Side-chain swaps in a nanobody modeled against a HicA family toxin

The starting design was a nanobody (VHH) that rested its CDR2 and CDR3 loops against a bacterial addiction module toxin of the HicA family. All the structures and binding effects described here came from computation, not from measurement.

Target sequence: MKSISGKDLCRILEKKGWLLKKIHGSHHVYMKSGRTERISVPVHGNKDLKAGMLKAIMKIAEIEESEL

Starting nanobody sequence: EVQLLESGGGLVQAGDSLRLSCAASGRTSIIAIMGWFRQAPGKEREFVAAISVYTGFPYYADSVKGRFTISRDNAKNTVYLQMNSLKPEDTAIYYCAAIRADEIGNLRLPSGYNYWGQGTQVTVSS

Co-folded model of the target and the binder:
């Protein structure tokens, strides 16, 4: 599985219609119209996300590996 | 305590290009979204474009998509609106605006924005 930073994941979320709702500390929180889920992405410069967190967010946001 | 200063407005001919700038100063670290609205005489202020400060992801009104480009210079806290193929209906006062990071409303609505510039006039003659 590819590894990407929190910043890169946030941009992919925005491409898929998720909207930034707040920044709390290092976490950028996203929501999407018609969905109840809240996605919280830790953003630490260009540091890559841990694989488990990336995989969990991809499942919620319906992001395929080819979109990484 | 955020100040927004627009520049680059003027009088141009239809088909011309113009670049607007918006410099943010003060406590700029609290800004998550910067954008542009415009207001023609007798009309309500309408969304033009916005950009996510952290990701650089742009948002556009349908009426300007493909003609206008929003961008940001990370080092300067400055947002640009490149306006190409200008039409007389683009004539308006253009306002820079910004949204605080702690509660982000609808970026396409004026009510979602916490800070506003004074505006810069763009006039497009036929």
């Amino acid at each position: 599985m590819k590894s990407i930073s929190g910043k890169d994941l946030c941009r992919i979320l925005e491409k898929k219609g998720w909207l930034l709702k707040k920044i709390h500390g290092s976490h950028h929180v996203y929501m999407k119209s018609g969905r109840t889920e809240r996605i919280s992405v830790p953003v630490h410069g260009n540091k890559d996300l841990k694989a488990g967190m990336l995989k969990a967010i991809m499942k919620i946001a319906e992001i395929e590996e080819s979109e990484l | 305590e955020v100040q927004l200063l627009e520049s680059g407005g003027g009088l141009v001919q239809a088909g011309d290009s113009l670049r607007l700038s918006c410099a943010a100063s003060g406590r700029t670290s609290i800004i998550a979204i910067m954008g542009w609205f415009r207001q023609a005489p007798g009309k309500e202020r309408e969304f033009v474009a916005a950009i996510s400060v952290y990701t650089g992801f742009p948002y556009y009104a349908d009426s300007v998509k493909g003609r206008f480009t929003i961008s940001r210079d990370n080092a300067k806290n400055t947002v640009y609106l490149q306006m190409n193929s200008l039409k007389p209906e683009d004539t308006a006062i253009y306002y820079c605006a910004a949204i605080r990071a702690d509660e982000i409303g609808n970026l396409r609505l004026p009510s979602g924005y916490n800070y506003w510039g004074q505006g810069t006039q763009v006039t497009v003659s036929s």

Residues are numbered sequentially along each chain, not by an antibody scheme. CDR2 lay mostly against a target helix. Its Ser52, Thr55 and Tyr59 hydrogen-bonded to the target's Glu14, Thr55 and Gly56 made backbone hydrogen bonds to the target's Arg11, and Phe57 leaned on the same helix. The binder's Tyr54 reached the neighboring strands, where CDR3 residues Ala101 and Ile104 bonded backbone to backbone with the target's Ile23 and Lys21, respectively. Each mutant carried one swap and was compared with the parent sequence, meaning the best design up to that point.

The first mutant changed the binder's Phe57 to Trp, and the predicted consequence for complex formation was a large loss. In CDR2, the phenyl ring had rested on the target's Arg11, Glu14 and Lys15, charged residues whose carbon stems can offer a nonpolar surface. With Trp, no reliable binding arrangement emerged. The larger double ring may have been too much for that patch, and Phe57 stayed.

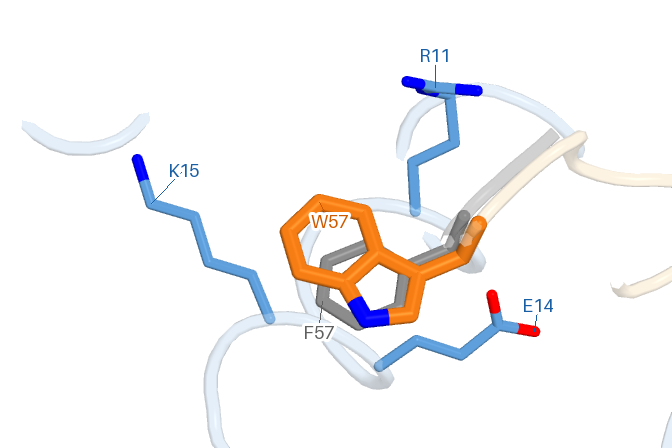
Phe57 to Trp beside the target's Arg11, Glu14 and Lys15, with the old side chain in gray, the new one in orange and target residues in blue. Only one of the repeated predictions is pictured each time, with dashes for its possible hydrogen bonds; only those that persist from model to model count as bonds in the text.

Gly56 to Glu, when placed in CDR2 of the parent sequence, shifted predicted binding favorably. Both residues made a backbone hydrogen bond to the target's Arg11, and the new side chain added no steady contact, so the contacts did not explain the gain. A flexible, negatively charged side chain might suit the neighborhood of an arginine, but no salt bridge was seen. This mutant became the parent sequence.

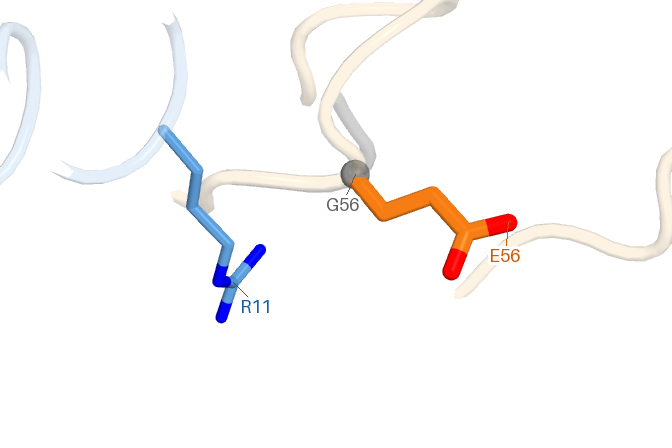
Gly56 to Glu, shown with the target's Arg11.

Carrying Ile104 to Trp, the nanobody was predicted to be a far weaker binder than the parent sequence. This CDR3 isoleucine had nestled against the target's Leu20, Lys21 and Lys22 while its backbone paired with that of Lys21. The mutant could not be placed on the target with confidence. Backbone pairing requires a close approach, which a bulky indole ring plausibly obstructed, and the swap was dropped.

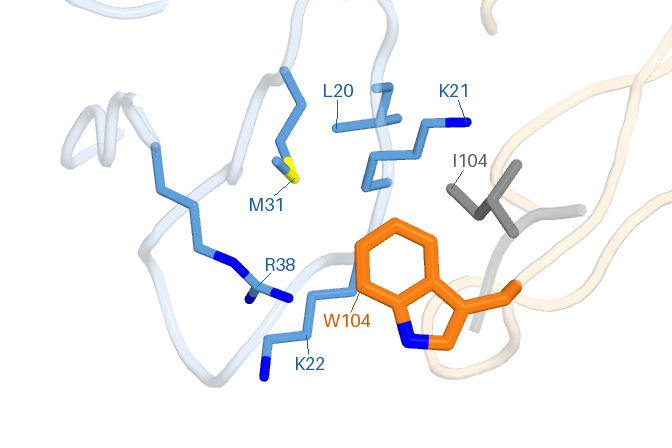
Ile104 to Trp, laid onto the earlier design's pose, with the target's Leu20, Lys21, Lys22, Met31 and Arg38.

Modeled next was Tyr54 to Phe in CDR2, and it appeared to leave binding essentially unaffected. The tyrosine had touched the target's Ile23 and His28, whereas the phenylalanine touched only His28. Neither the hydroxyl group nor this residue's contact with Ile23 therefore seemed to contribute much. With nothing gained, Tyr54 was retained.

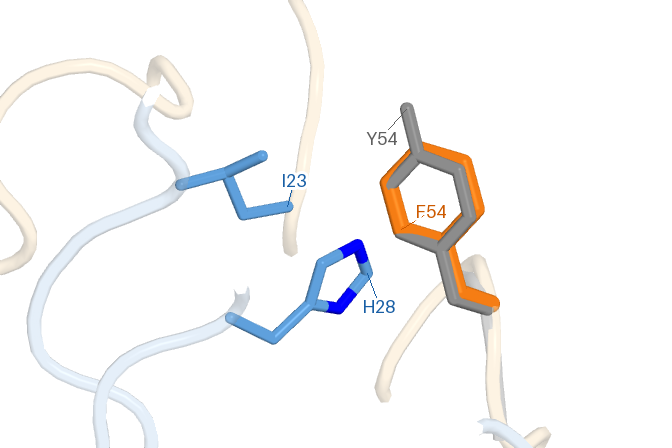
Tyr54 to Phe near the target's Ile23 and His28.

For Ile104 to Val, the computed effect on complex formation was a gain. Valine, one carbon smaller, gave up the contact with the target's Lys22 but kept the packing against Leu20 and Lys21 and the backbone bond to Lys21. Both side chains branch at the beta carbon, a shape that suits an extended backbone, and the smaller one may have sat more easily along the target strand. Val104 joined Glu56 in the parent sequence.

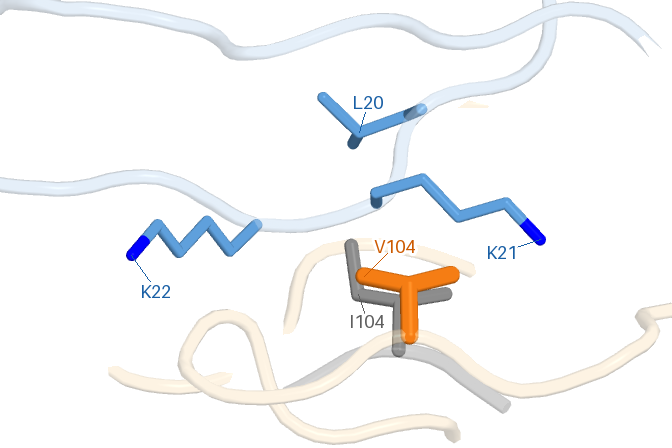
Ile104 to Val alongside the target's Leu20, Lys21 and Lys22.

Introducing Glu56 to Asp into the parent sequence shifted predicted binding sharply for the worse. The backbone hydrogen bond to the target's Arg11 survived, so the contacts again offered no explanation. Since Asp has the same charge as Glu yet fared so poorly, negative charge alone could not account for the earlier gain. Side-chain reach or the shape of the CDR2 loop may have mattered, and Glu56 was kept.

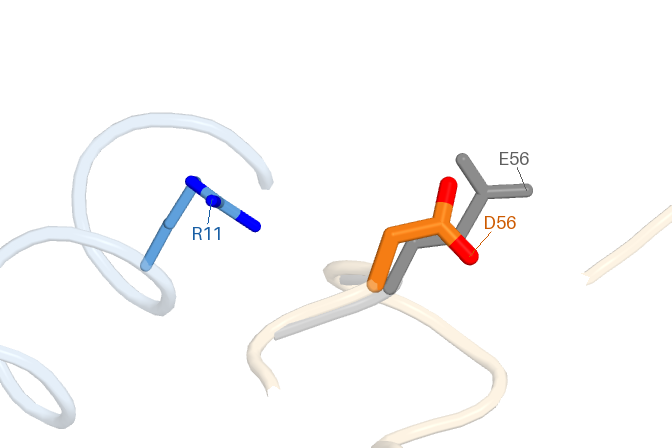
Glu56 to Asp next to the target's Arg11.

With Phe57 to Ala, the nanobody was expected to bind much more weakly than the parent sequence. The ring that had covered the target's Arg11, Glu14 and Lys15 shrank to a methyl group, and the complex no longer had a dependable pose. Taken with the Trp mutant, this suggested that the site needed filling, but by a side chain of the proper size. The swap was discarded.

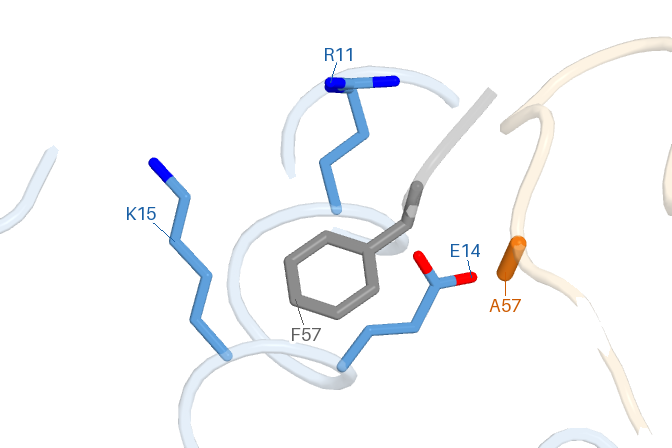
Phe57 to Ala, with Arg11, Glu14 and Lys15 of the target.

The following mutant, Val104 to Tyr, appeared in the model to impair binding severely. Valine had fitted against the target's Leu20 and Lys21, but with tyrosine the position of the nanobody became uncertain. The result echoed that of Trp here and supported the inference that large aromatic rings hindered CDR3 from lying along the strand. Val104 remained.

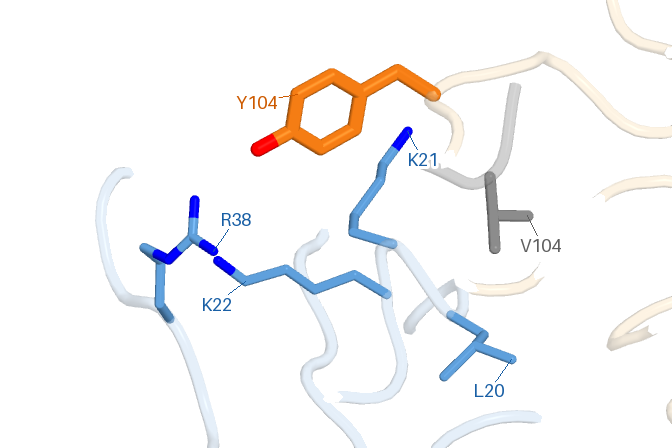
Val104 to Tyr, superimposed on the earlier design's pose, with the target's Leu20, Lys21, Lys22 and Arg38.

Changing Tyr59 to Thr brought a large predicted loss in complex formation. This CDR2 tyrosine had linked helix and strand, hydrogen-bonding to the target's Glu14 and packing against Leu19. Threonine made no lasting contact with the target. It also has a hydroxyl, but was presumably too short to deliver it to Glu14, and it lacked a ring to lay against Leu19. The parent sequence kept Tyr59.

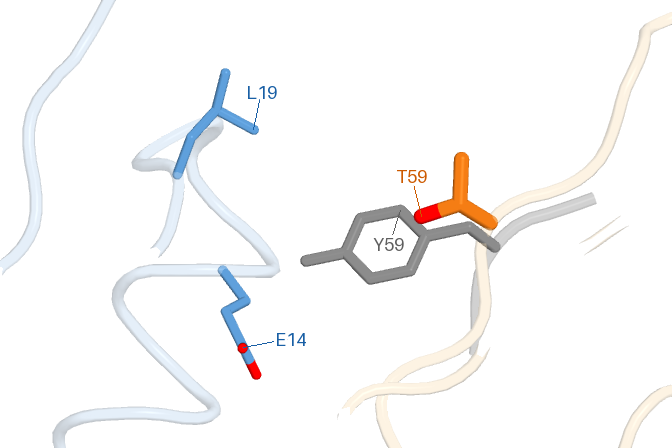
Tyr59 to Thr, shown with the target's Glu14 and Leu19.

Phe57 to Asp, once placed in the parent sequence, moved computed binding strongly in the unfavorable direction. No trustworthy pose was found. An acid might look like a natural partner for the target's Arg11 and Lys15, but this swap removed the ring that had packed on them and probably put a negative charge near the target's Glu14. The patch seemed to want nonpolar cover despite its charges, so Phe57 stayed.

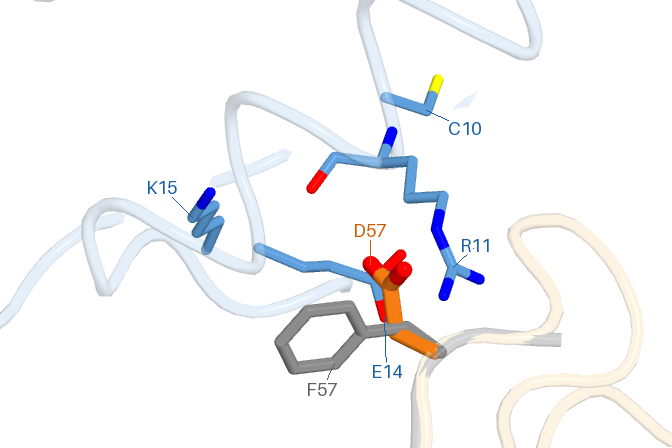
Phe57 to Asp, laid onto the earlier design's pose, with the target's Cys10, Arg11, Glu14 and Lys15.

Bearing Thr55 to Leu, the nanobody was probably a far weaker binder than the parent sequence, according to the model. In CDR2, the threonine had tucked against the target's Cys10, Arg11 and Glu14, with a side-chain hydrogen bond to Glu14 and a backbone one to Arg11. The mutant gave no convincing arrangement on the target. Leucine is larger and has no hydroxyl, and either difference could have been responsible. It was not carried forward.

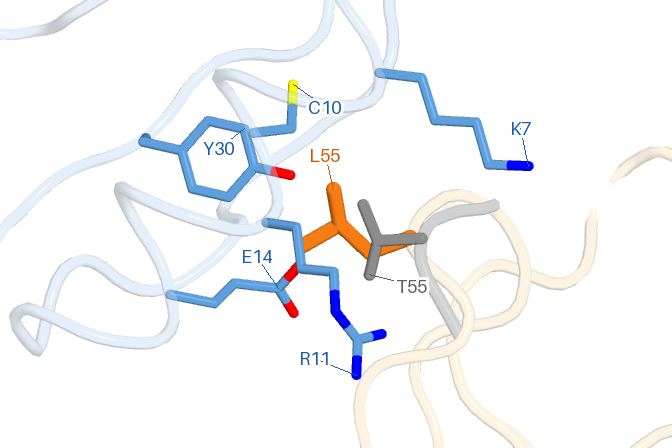
Thr55 to Leu, overlaid on the earlier design's pose, with the target's Lys7, Cys10, Arg11, Glu14 and Tyr30.

The swap modeled next was Ser52 to Asn in CDR2, and it appeared to enhance binding. Serine had only hydrogen-bonded to the target's Glu14. Asparagine preserved that bond, packed against Glu14 as well, and formed a new hydrogen bond to the target's Tyr30. Its longer amide side chain, able both to donate and to accept hydrogen bonds, likely helped by bridging the helix and a strand. Asn52 entered the parent sequence alongside Glu56 and Val104.

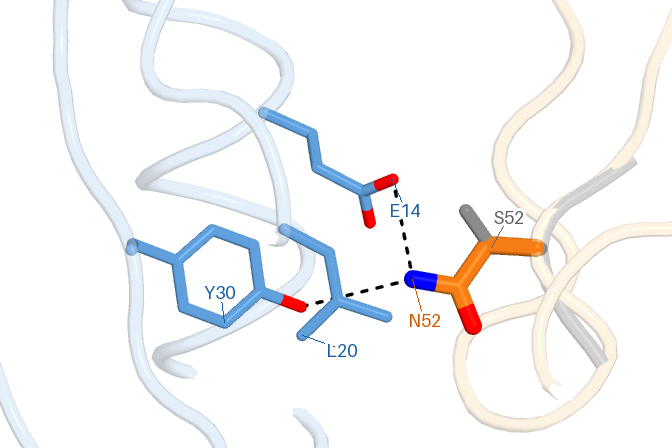
Ser52 to Asn near the target's Glu14, Leu20 and Tyr30.

For Ala101 to Ile in CDR3, the prediction for complex formation was no real difference. Both residues packed against the target's Ile23 and bonded to it backbone to backbone. The extra carbons found no new partner, which suggested that this position had room to spare and worked largely through its main chain. Ala101 was left in place.

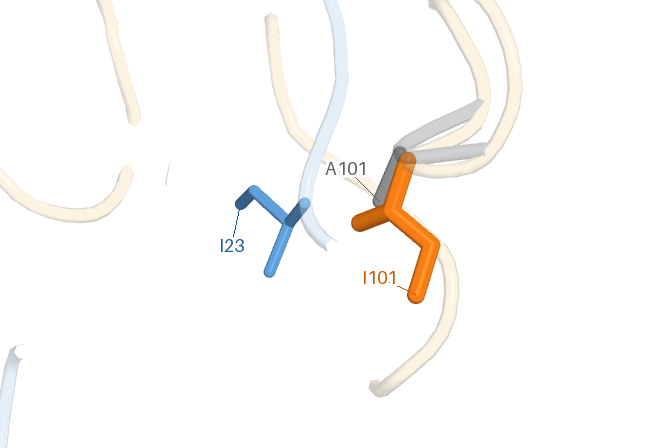
Ala101 to Ile beside the target's Ile23.

Putting Thr55 to Ile into the parent sequence pushed predicted binding far in the unfavorable direction. Isoleucine kept the backbone bond to the target's Arg11, still packed on Cys10 and Arg11, and newly reached Lys7, but it lost both the packing and the hydrogen bond with Glu14. The binder's Asn52 also lost its contacts with the target's Glu14 and Tyr30, although the binder's Tyr59 gained packing on Glu14. As with Leu, a larger, purely nonpolar side chain seemed a poor fit beside this glutamate, and here the disruption spread to a neighbor. Thr55 was retained.

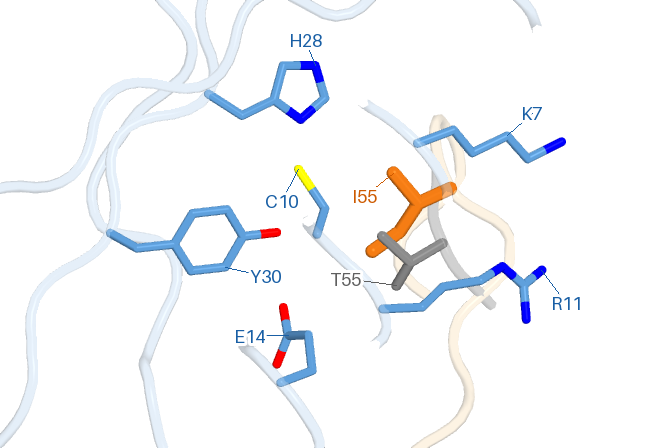
Thr55 to Ile, with the target's Lys7, Cys10, Arg11, Glu14, His28 and Tyr30.

Carrying Val104 to Trp, the nanobody was computed to be a much weaker binder than the parent sequence. Unlike the earlier Trp104 mutant, this one yielded a pose, with the indole against the target's Lys21, Lys22, Met31 and Arg38. However, the packing on Leu20 and the backbone bond to Lys21 were gone. Touching more of the target evidently did not make up for losing the close fit along the strand, and Val104 stayed.

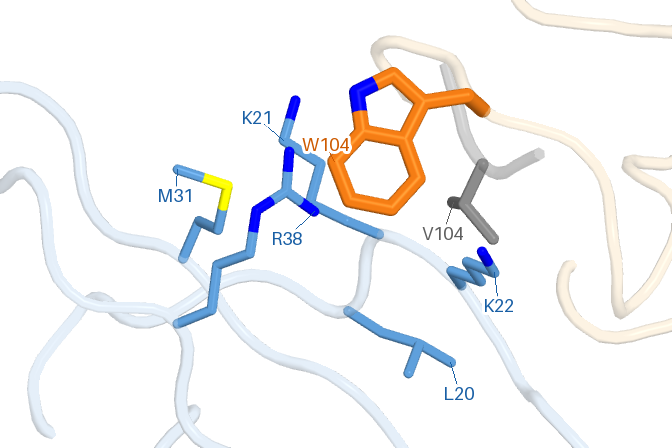
Val104 to Trp among the target's Leu20, Lys21, Lys22, Met31 and Arg38.

When Phe57 to Tyr was modeled, it appeared to leave binding about where it was. Tyrosine lay on the target's Arg11, Glu14 and Lys15 just as phenylalanine had, and its hydroxyl added no hydrogen bond to the target. Set beside Trp, Ala and Asp, this pointed to a single six-membered aromatic ring as the useful feature. The parent sequence kept Phe57.

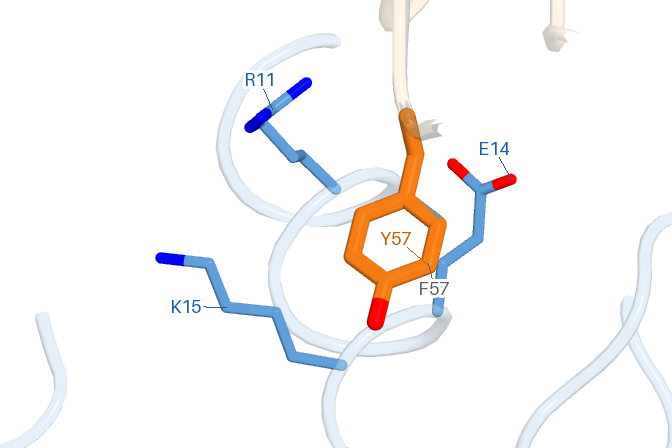
Phe57 to Tyr against the target's Arg11, Glu14 and Lys15.

The best design overall combined Gly56 to Glu, Ile104 to Val and Ser52 to Asn. It was predicted to bind far better than the starting nanobody, and its interface was modeled with confidence.

Final nanobody sequence: EVQLLESGGGLVQAGDSLRLSCAASGRTSIIAIMGWFRQAPGKEREFVAAINVYTEFPYYADSVKGRFTISRDNAKNTVYLQMNSLKPEDTAIYYCAAIRADEVGNLRLPSGYNYWGQGTQVTVSS

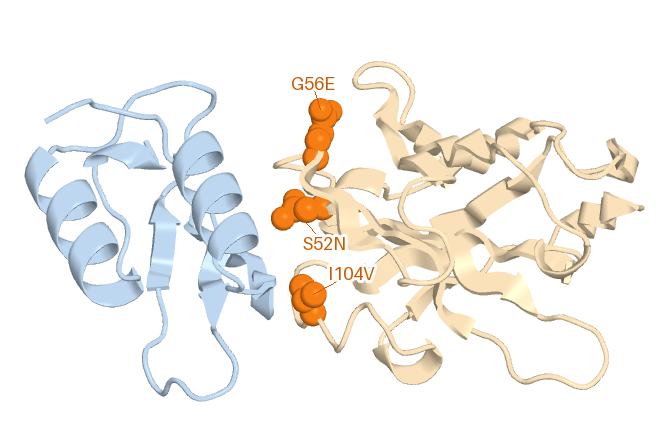
The whole final complex, with the target in pale blue, the binder in pale orange and the side chains that differ from the start as orange spheres.

On the target's helix, the predictions favored a set of hydrogen-bond donors around Glu14: Asn at binder position 52, which also reached the target's Tyr30, a small Thr at 55, and a long Tyr at 59. They favored Phe or Tyr at binder position 57 to cover the target's Arg11, Glu14 and Lys15, and Glu over Gly or Asp at 56, for reasons the contacts left open. Along the target's strand, they favored intact backbone pairing with Lys21 and Ile23, with a compact Val at binder position 104. Binder positions 54 and 101 were more forgiving, accepting Tyr or Phe and Ala or Ile, respectively. The swaps to avoid, by these predictions, were large aromatics at 104, bulkier nonpolar residues at 55, a short side chain at 59, Asp at 56, and an oversized, tiny or acidic residue at 57.